# Binder replacements against a C_GCAxxG_C_C family protein

The target is a C_GCAxxG_C_C family protein from Muribaculaceae, or possibly one domain of it. Its binding site combines helices and neighboring loops, with several basic side chains surrounding a small nonpolar patch.

Target sequence: MKYSIEQRKELARRLRAEGRNCCQSVAMAFDDVTGLDGETVGRLAEGFGSGFGGRQEVCGAVSGTTMICGVAYAGMDRKDIYGKVKAAMGAFEQLEGSCSCRDLKGPGRKPCLELITDAVEILHRQLEADGR

Starting minibinder, 79 residues: NMFIDTLKKLVAESKKLAERYRNTDSEKVQEAIENTYDPILATGRFIHKNMDGLSKAKQREIIELIDEIMDIREDATGQ

Co-folded model of the target and the binder:
Amino acid sequence: MKYSIEQRKELARRLRAEGRNCCQSVAMAFDDVTGLDGETVGRLAEGFGSGFGGRQEVCGAVSGTTMICGVAYAGMDRKDIYGKVKAAMGAFEQLEGSCSCRDLKGPGRKPCLELITDAVEILHRQLEADGR
Amino acid sequence: NMFIDTLKKLVAESKKLAERYRNTDSEKVQEAIENTYDPILATGRFIHKNMDGLSKAKQREIIELIDEIMDIREDATGQ
């Protein structure tokens, strides 16, 4: 990985401020890990915003970590990649109380920016621990 | 900074609006919310792209205000 955890979180914050949704902000912050073109990742991630296009299903920050897991763990068996996704989602759920957009949004809830940087930190640390 | 002060005022008033019209089904109300906030978000993004001369604290403040306005708009319109 080329970015420190603080550099990656700052990149995600700038992506959010540029108008990227939560899924885009997470997924595009890992360009050093994936080597993928940022605009291509941004297009792939667009539809996951606001919990799947505004349906408030899975939090876009979680969807973004899932997208990166598929690339970062490429070459592992499917069951093992799913294990990595479950680990990242589990850590997010333990920290935030849910992976559901409708549960996480609303008056008095944590800002979306913090959900983004928390997801980025969780995935960064998981990838670091796995030598990726 | 006059723009930062304007953003703070909009956030304060928008919390009341967001609560009143949370998850509105009215396309007319959704359009009114979009027409109110989209120009401000565009201006905020322009400032964000040109803010490198500001302190790190001011840069963070601008980012957080943009995110909060985006959150309010998303909560009201589903977008």

The binder meets this site with helices 2 and 3. Helix 2 lies against target R14, A17 and E18. Helix 3 runs from target R13, across the nonpolar A17 and L113, to R16 and K105.

Each trial makes one or two replacements in the incumbent, the best design so far. All structures and binding effects are computed, and only experiments could confirm them.

## Trial 1: D67→K/D71→A

Both binder aspartates sit on helix 3 and form salt bridges with target R16. D71 also pairs with target K105, and the two hydrogen-bond to the target backbone at L113 and C112, respectively. If D67→K/D71→A is tested, it should come out far behind the incumbent.

The variant has no reliably modelled binding position. Removing two acids and adding a positive charge probably spoils the match to this basic surface, though the two effects cannot be separated.

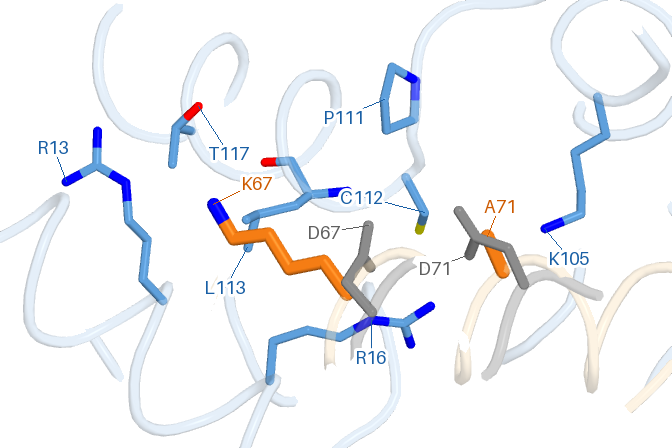
D67→K/D71→A laid onto the earlier design's pose near target R16, K105, C112 and L113, with old side chains gray, new ones orange and target residues blue. Each close-up shows one of several predicted models, with close polar atoms joined by dashes; the text follows the consensus of the predictions, so the two can differ.

## Trial 2: H48→W/D71→W

Binder H48, on helix 2, rests against target R14 and A17, while binder D71 bridges target R16 and K105. Applied to this binder, H48→W/D71→W is predicted to be strongly detrimental to binding.

How the variant would sit on the target is uncertain. Tryptophan cannot supply the aspartate's charge, and either large ring might crowd the interface.

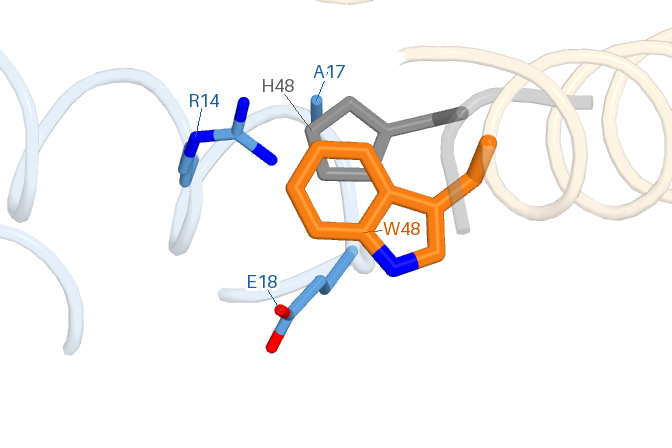
H48→W laid onto the earlier design's pose, beside target R14, A17 and E18.

## Trial 3: H48→M/I63→T

Binder H48 contacts target R14 and A17, and binder I63, on helix 3, nestles among target R13, A17 and L113. The predicted binding call for H48→M/I63→T is a loss.

No dependable contacts can be assigned. Threonine is smaller and more polar than isoleucine and may cover the nonpolar patch poorly, but losing the histidine could also contribute.

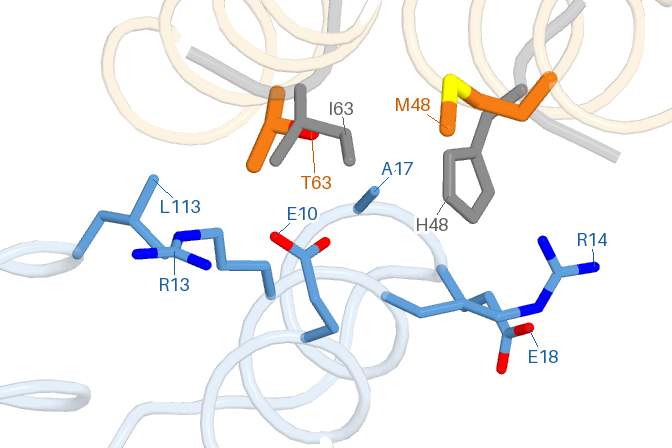
H48→M/I63→T with target R13, R14, A17, E18 and L113.

## Trial 4: D67→Y

This replacement changes binder D67 alone, which pairs with target R16 and hydrogen-bonds to the backbone of target L113. If tested, D67→Y should fall far behind the incumbent.

The modelled complex is too uncertain to interpret in detail. A short carboxylate can serve both an arginine and a backbone amide, and a bulky, neutral tyrosine probably cannot fill that double role.

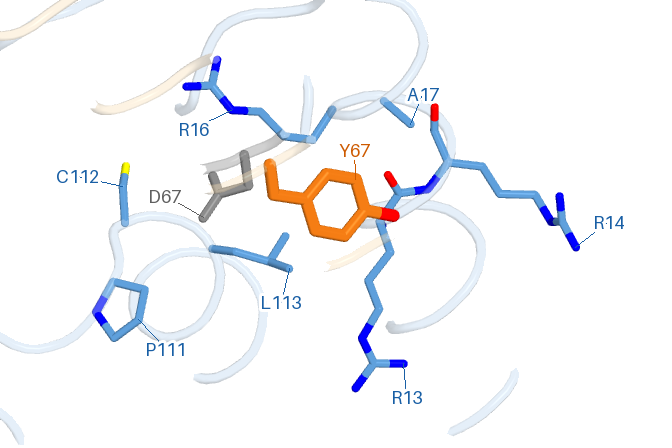
D67→Y with target R16, C112 and L113.

## Trial 5: I63→L

Binder I63, in contact with target R13, A17 and L113, becomes its isomer leucine. Applied here, I63→L is predicted to be detrimental to binding.

No trustworthy arrangement of the complex emerges. Because size and hydrophobicity hardly change, the likely issue is shape: isoleucine branches closer to the backbone and may fit this patch better.

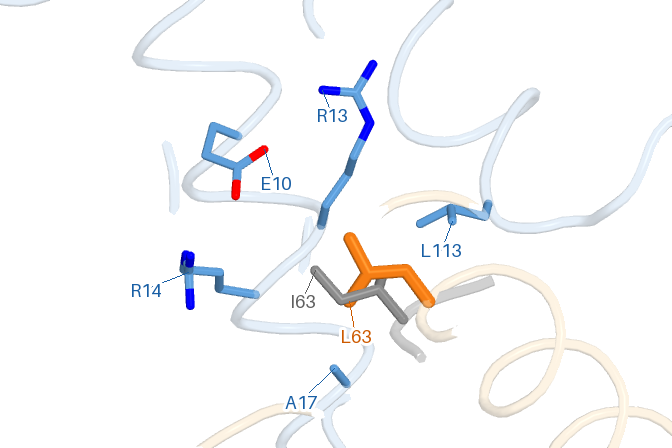
I63→L with target R13, A17 and L113.

## Trial 6: R60→M

Binder R60, on helix 3, lies against target R13, bringing two positive charges close together. The computed binding call for R60→M is a large gain, and the variant becomes the incumbent.

M60 keeps the contact with target R13, and binder E74 gains a hydrogen bond to target S50. Methionine is long, flexible and neutral, so it probably preserves packing along the arginine while removing the repulsion.

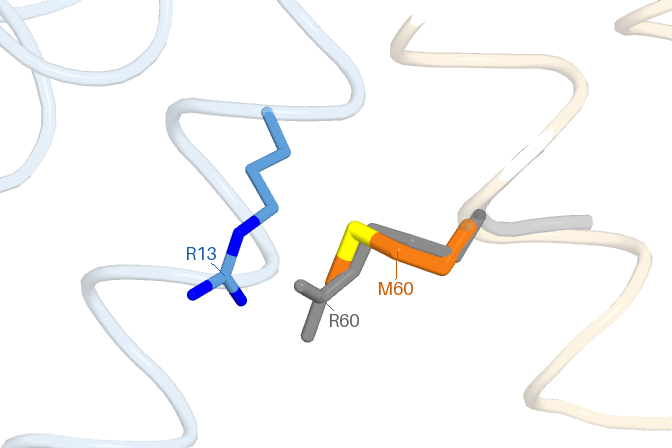
R60→M beside target R13.

## Trial 7: I66→Y

In the incumbent, which now carries M60, helix 3 residue I66 sits against target A17. If I66→Y is tested, it should trail the incumbent by a wide margin.

The variant cannot be placed on the target with confidence. An alanine lets a partner helix approach closely, which may leave too little room for a tyrosine ring.

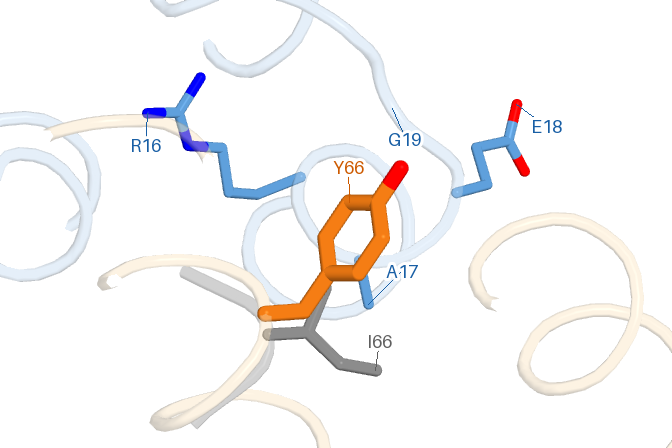
I66→Y with target R16, A17, E18 and G19.

## Trial 8: E27→P/K49→R

Binder E27 and K49 both belong to helix 2, and neither touches the target consistently. Applied to this binder, E27→P/K49→R is predicted to be beneficial for binding, and both replacements join M60 in the incumbent.

R49 lies against target E18 and forms a salt bridge with it, while neighboring binder H48 gains packing and a hydrogen bond to the same glutamate. Arginine's reach and broad charged group plausibly suit this acid better than lysine does. P27 makes no lasting target contact but could affect the helix itself, so neither replacement earns the credit alone.

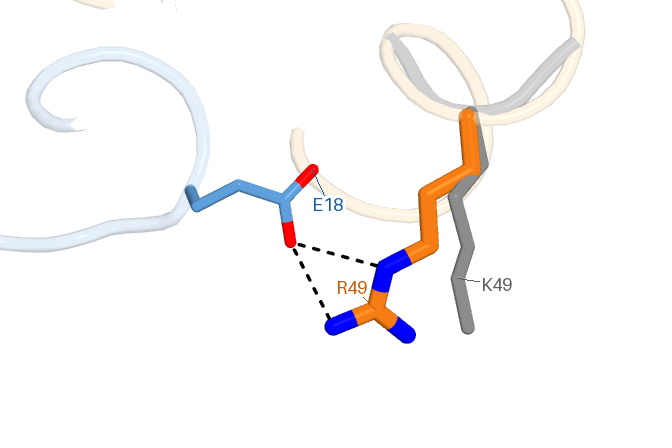
K49→R beside target E18.

## Trial 9: E64→A

Binder E64, on helix 3, only grazes target L113. The predicted binding call for E64→A is essentially no change, so the incumbent keeps E64.

A64 makes similarly faint contact with target L113. The position appears peripheral, with little depending on the glutamate's length or charge.

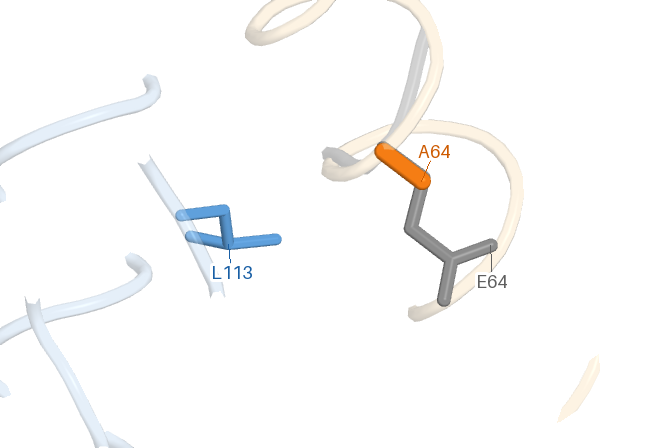
E64→A beside target L113.

## Trial 10: R45→W

Binder R45, on helix 2, leans on target E18. If R45→W is tested, it should come out far behind the incumbent.

W45 contacts target E18 and G19 and hydrogen-bonds to the backbone of A17, and binder D67 gains contact with target C112. However, binder H48 loses its packing against target R14 and E18 and its hydrogen bond to E18. The ring seems to make its contacts at the histidine's expense, and it also removes a positive charge beside a target acid.

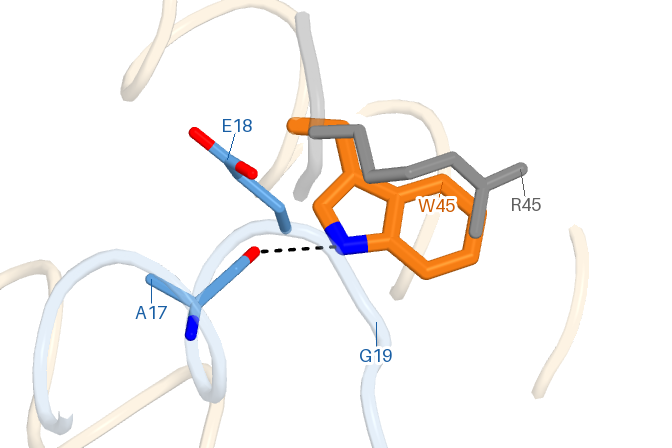
R45→W with target A17, E18 and G19.

## Trial 11: Q59→N

In the incumbent, helix 3 residue Q59 hydrogen-bonds to target R14. Shortening it with Q59→N is predicted to be strongly detrimental to binding.

N59 has no persistent target contact. Binder H48 again loses its hold on target R14 and E18, although binder R45 gains a hydrogen bond to the backbone of target A17. Asparagine offers the same amide one methylene closer to the backbone, probably beyond the arginine's reach.

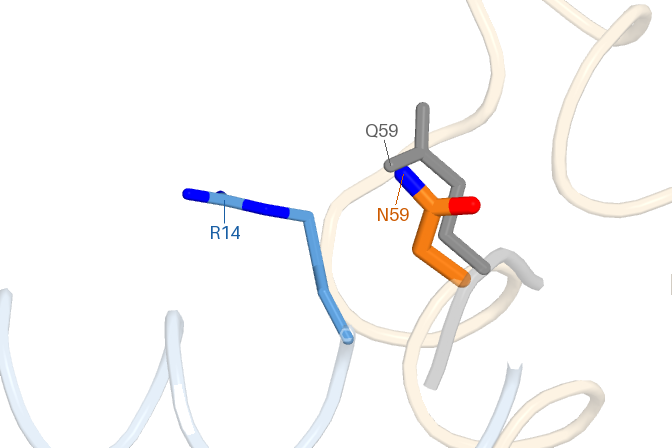
Q59→N beside target R14.

## Trial 12: M60→Q/E74→Q

Binder M60 rests on target R13. Farther along helix 3, E74, which starts out paired with target R16 and K105, only brushes target S50, K105 and C112 in the incumbent. The computed binding call for M60→Q/E74→Q is a large loss.

Q60 scarcely reaches target R13, Q74 settles against target S50, and binder D71 loses a salt bridge to target R109. Poorer packing at position 60 and less negative charge near the basic surface are both plausible causes.

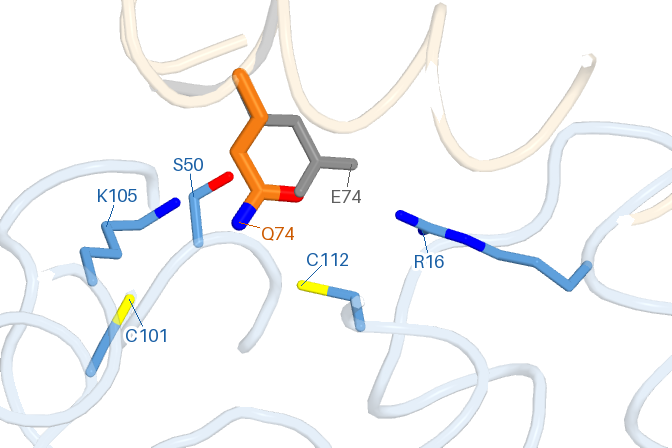
E74→Q with target R16, S50, K105 and C112.

## Trial 13: P27→K/H48→F

Binder P27 has no regular target partner, whereas H48 touches target R14, A17 and E18 and hydrogen-bonds to E18. If tested, P27→K/H48→F should finish far behind the incumbent.

F48 touches the same residues but cannot form the hydrogen bond, and K27 does not engage the target. Binder R49 loses its packing and salt bridge with target E18, while binder R45 gains a hydrogen bond to the backbone of target A17. Disruption around E18 is the likely cause, though an effect of removing the proline cannot be excluded.

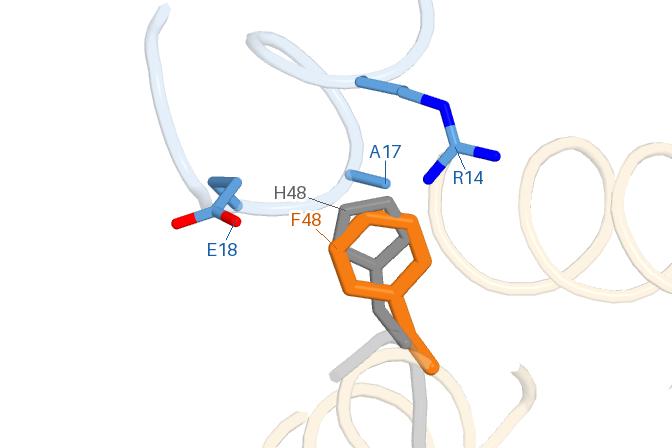
H48→F with target R14, A17 and E18.

## Trial 14: D52→N/I63→W

Binder D52, in a loop, lightly touches target R14, and binder I63 fits among target R13, A17 and L113. Applied to this binder, D52→N/I63→W is predicted to be highly detrimental to binding.

N52 keeps no stable contact, and W63 lies against target E10 and R13, leaving A17 and L113. Binder R49 also loses packing against target E18, Q59 its hydrogen bond to target R14, and D75 its salt bridge to target R109. Tryptophan may be too large for the patch, although the charge lost at position 52 could matter too.

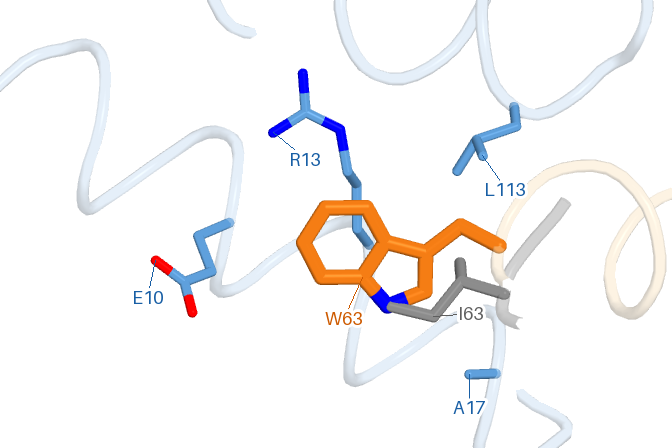
I63→W with target E10, R13, A17 and L113.

## Trial 15: M60→V

Binder M60, which lies along target R13, becomes a shorter, branched nonpolar residue. The predicted binding call for M60→V is a large loss.

V60 makes no sustained contact with the target. Removing the original positive charge therefore seems insufficient, and the side chain probably needs methionine's reach as well. Valine's weaker preference for helices may add to the cost.

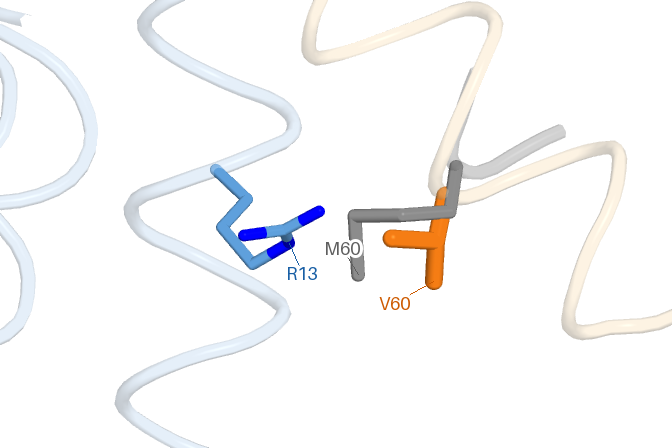
M60→V beside target R13.

## Trial 16: I63→A/M70→W

Binder I63 contacts target R13, A17 and L113, and M70, two turns along helix 3, covers target R16 and G19. If I63→A/M70→W is tested, it should land far behind the incumbent.

A63 only skims target L113, while W70 keeps the methionine's partners. Binder H48 loses its interactions with target E18, Q59 loses its hydrogen bond to target R14, and binder E64 comes close to the like-charged target E114. A gap at one position and extra bulk at the other may shift the binder, but their shares are unknown.

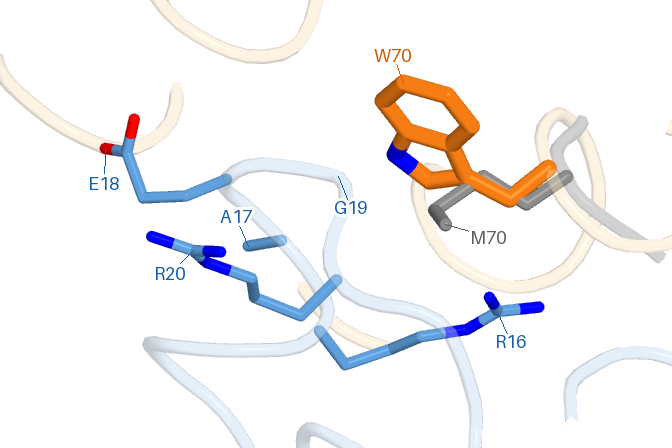
M70→W with target R16, G19 and R20.

## The overall best: E27→P/K49→R/R60→M

The incumbent from trial 8 is the best design overall and is predicted to bind far better than the starting binder. Its interface is modelled with confidence.

Final sequence: NMFIDTLKKLVAESKKLAERYRNTDSPKVQEAIENTYDPILATGRFIHRNMDGLSKAKQMEIIELIDEIMDIREDATGQ

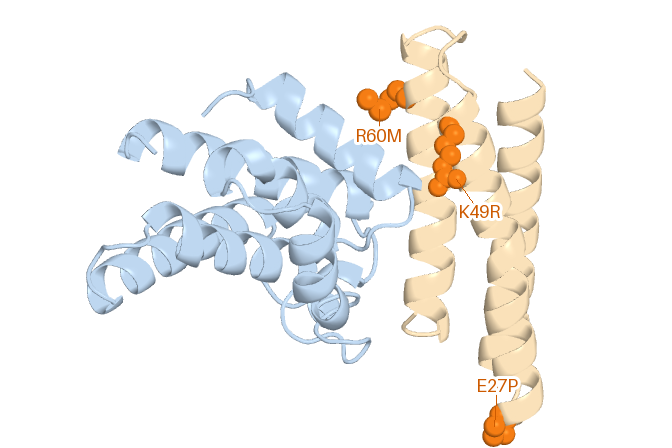
The whole final complex, with the target pale blue, the binder pale orange and the side chains of E27→P/K49→R/R60→M as orange spheres.

## What this target wants from a binder

The predictions favor acids facing target R16, K105 and R109. Binder D67, D71 and D75 supply those salt bridges, and D67 and D71 also hydrogen-bond to the target backbone. The evidence is most direct for D67, the only one replaced alone.

In the middle of the site, they favor closely fitted nonpolar side chains: isoleucine at binder 63 against target A17 and L113, and at 66 against A17, with binder M70 covering target R16 and G19. Even leucine at 63 is predicted to weaken binding. Opposite target R13, binder position 60 does best with long, neutral methionine.

Around target R14 and E18, the predictions favor polar groups with enough reach: binder Q59 for R14, and R45, H48 and R49 for E18. Binder position 64 tolerates alanine. The choices to avoid are positive charge facing the target's arginines, shorter side chains at binder 59 and 60, and large aromatic replacements at the interface, where every variant carrying one is predicted to bind much less well.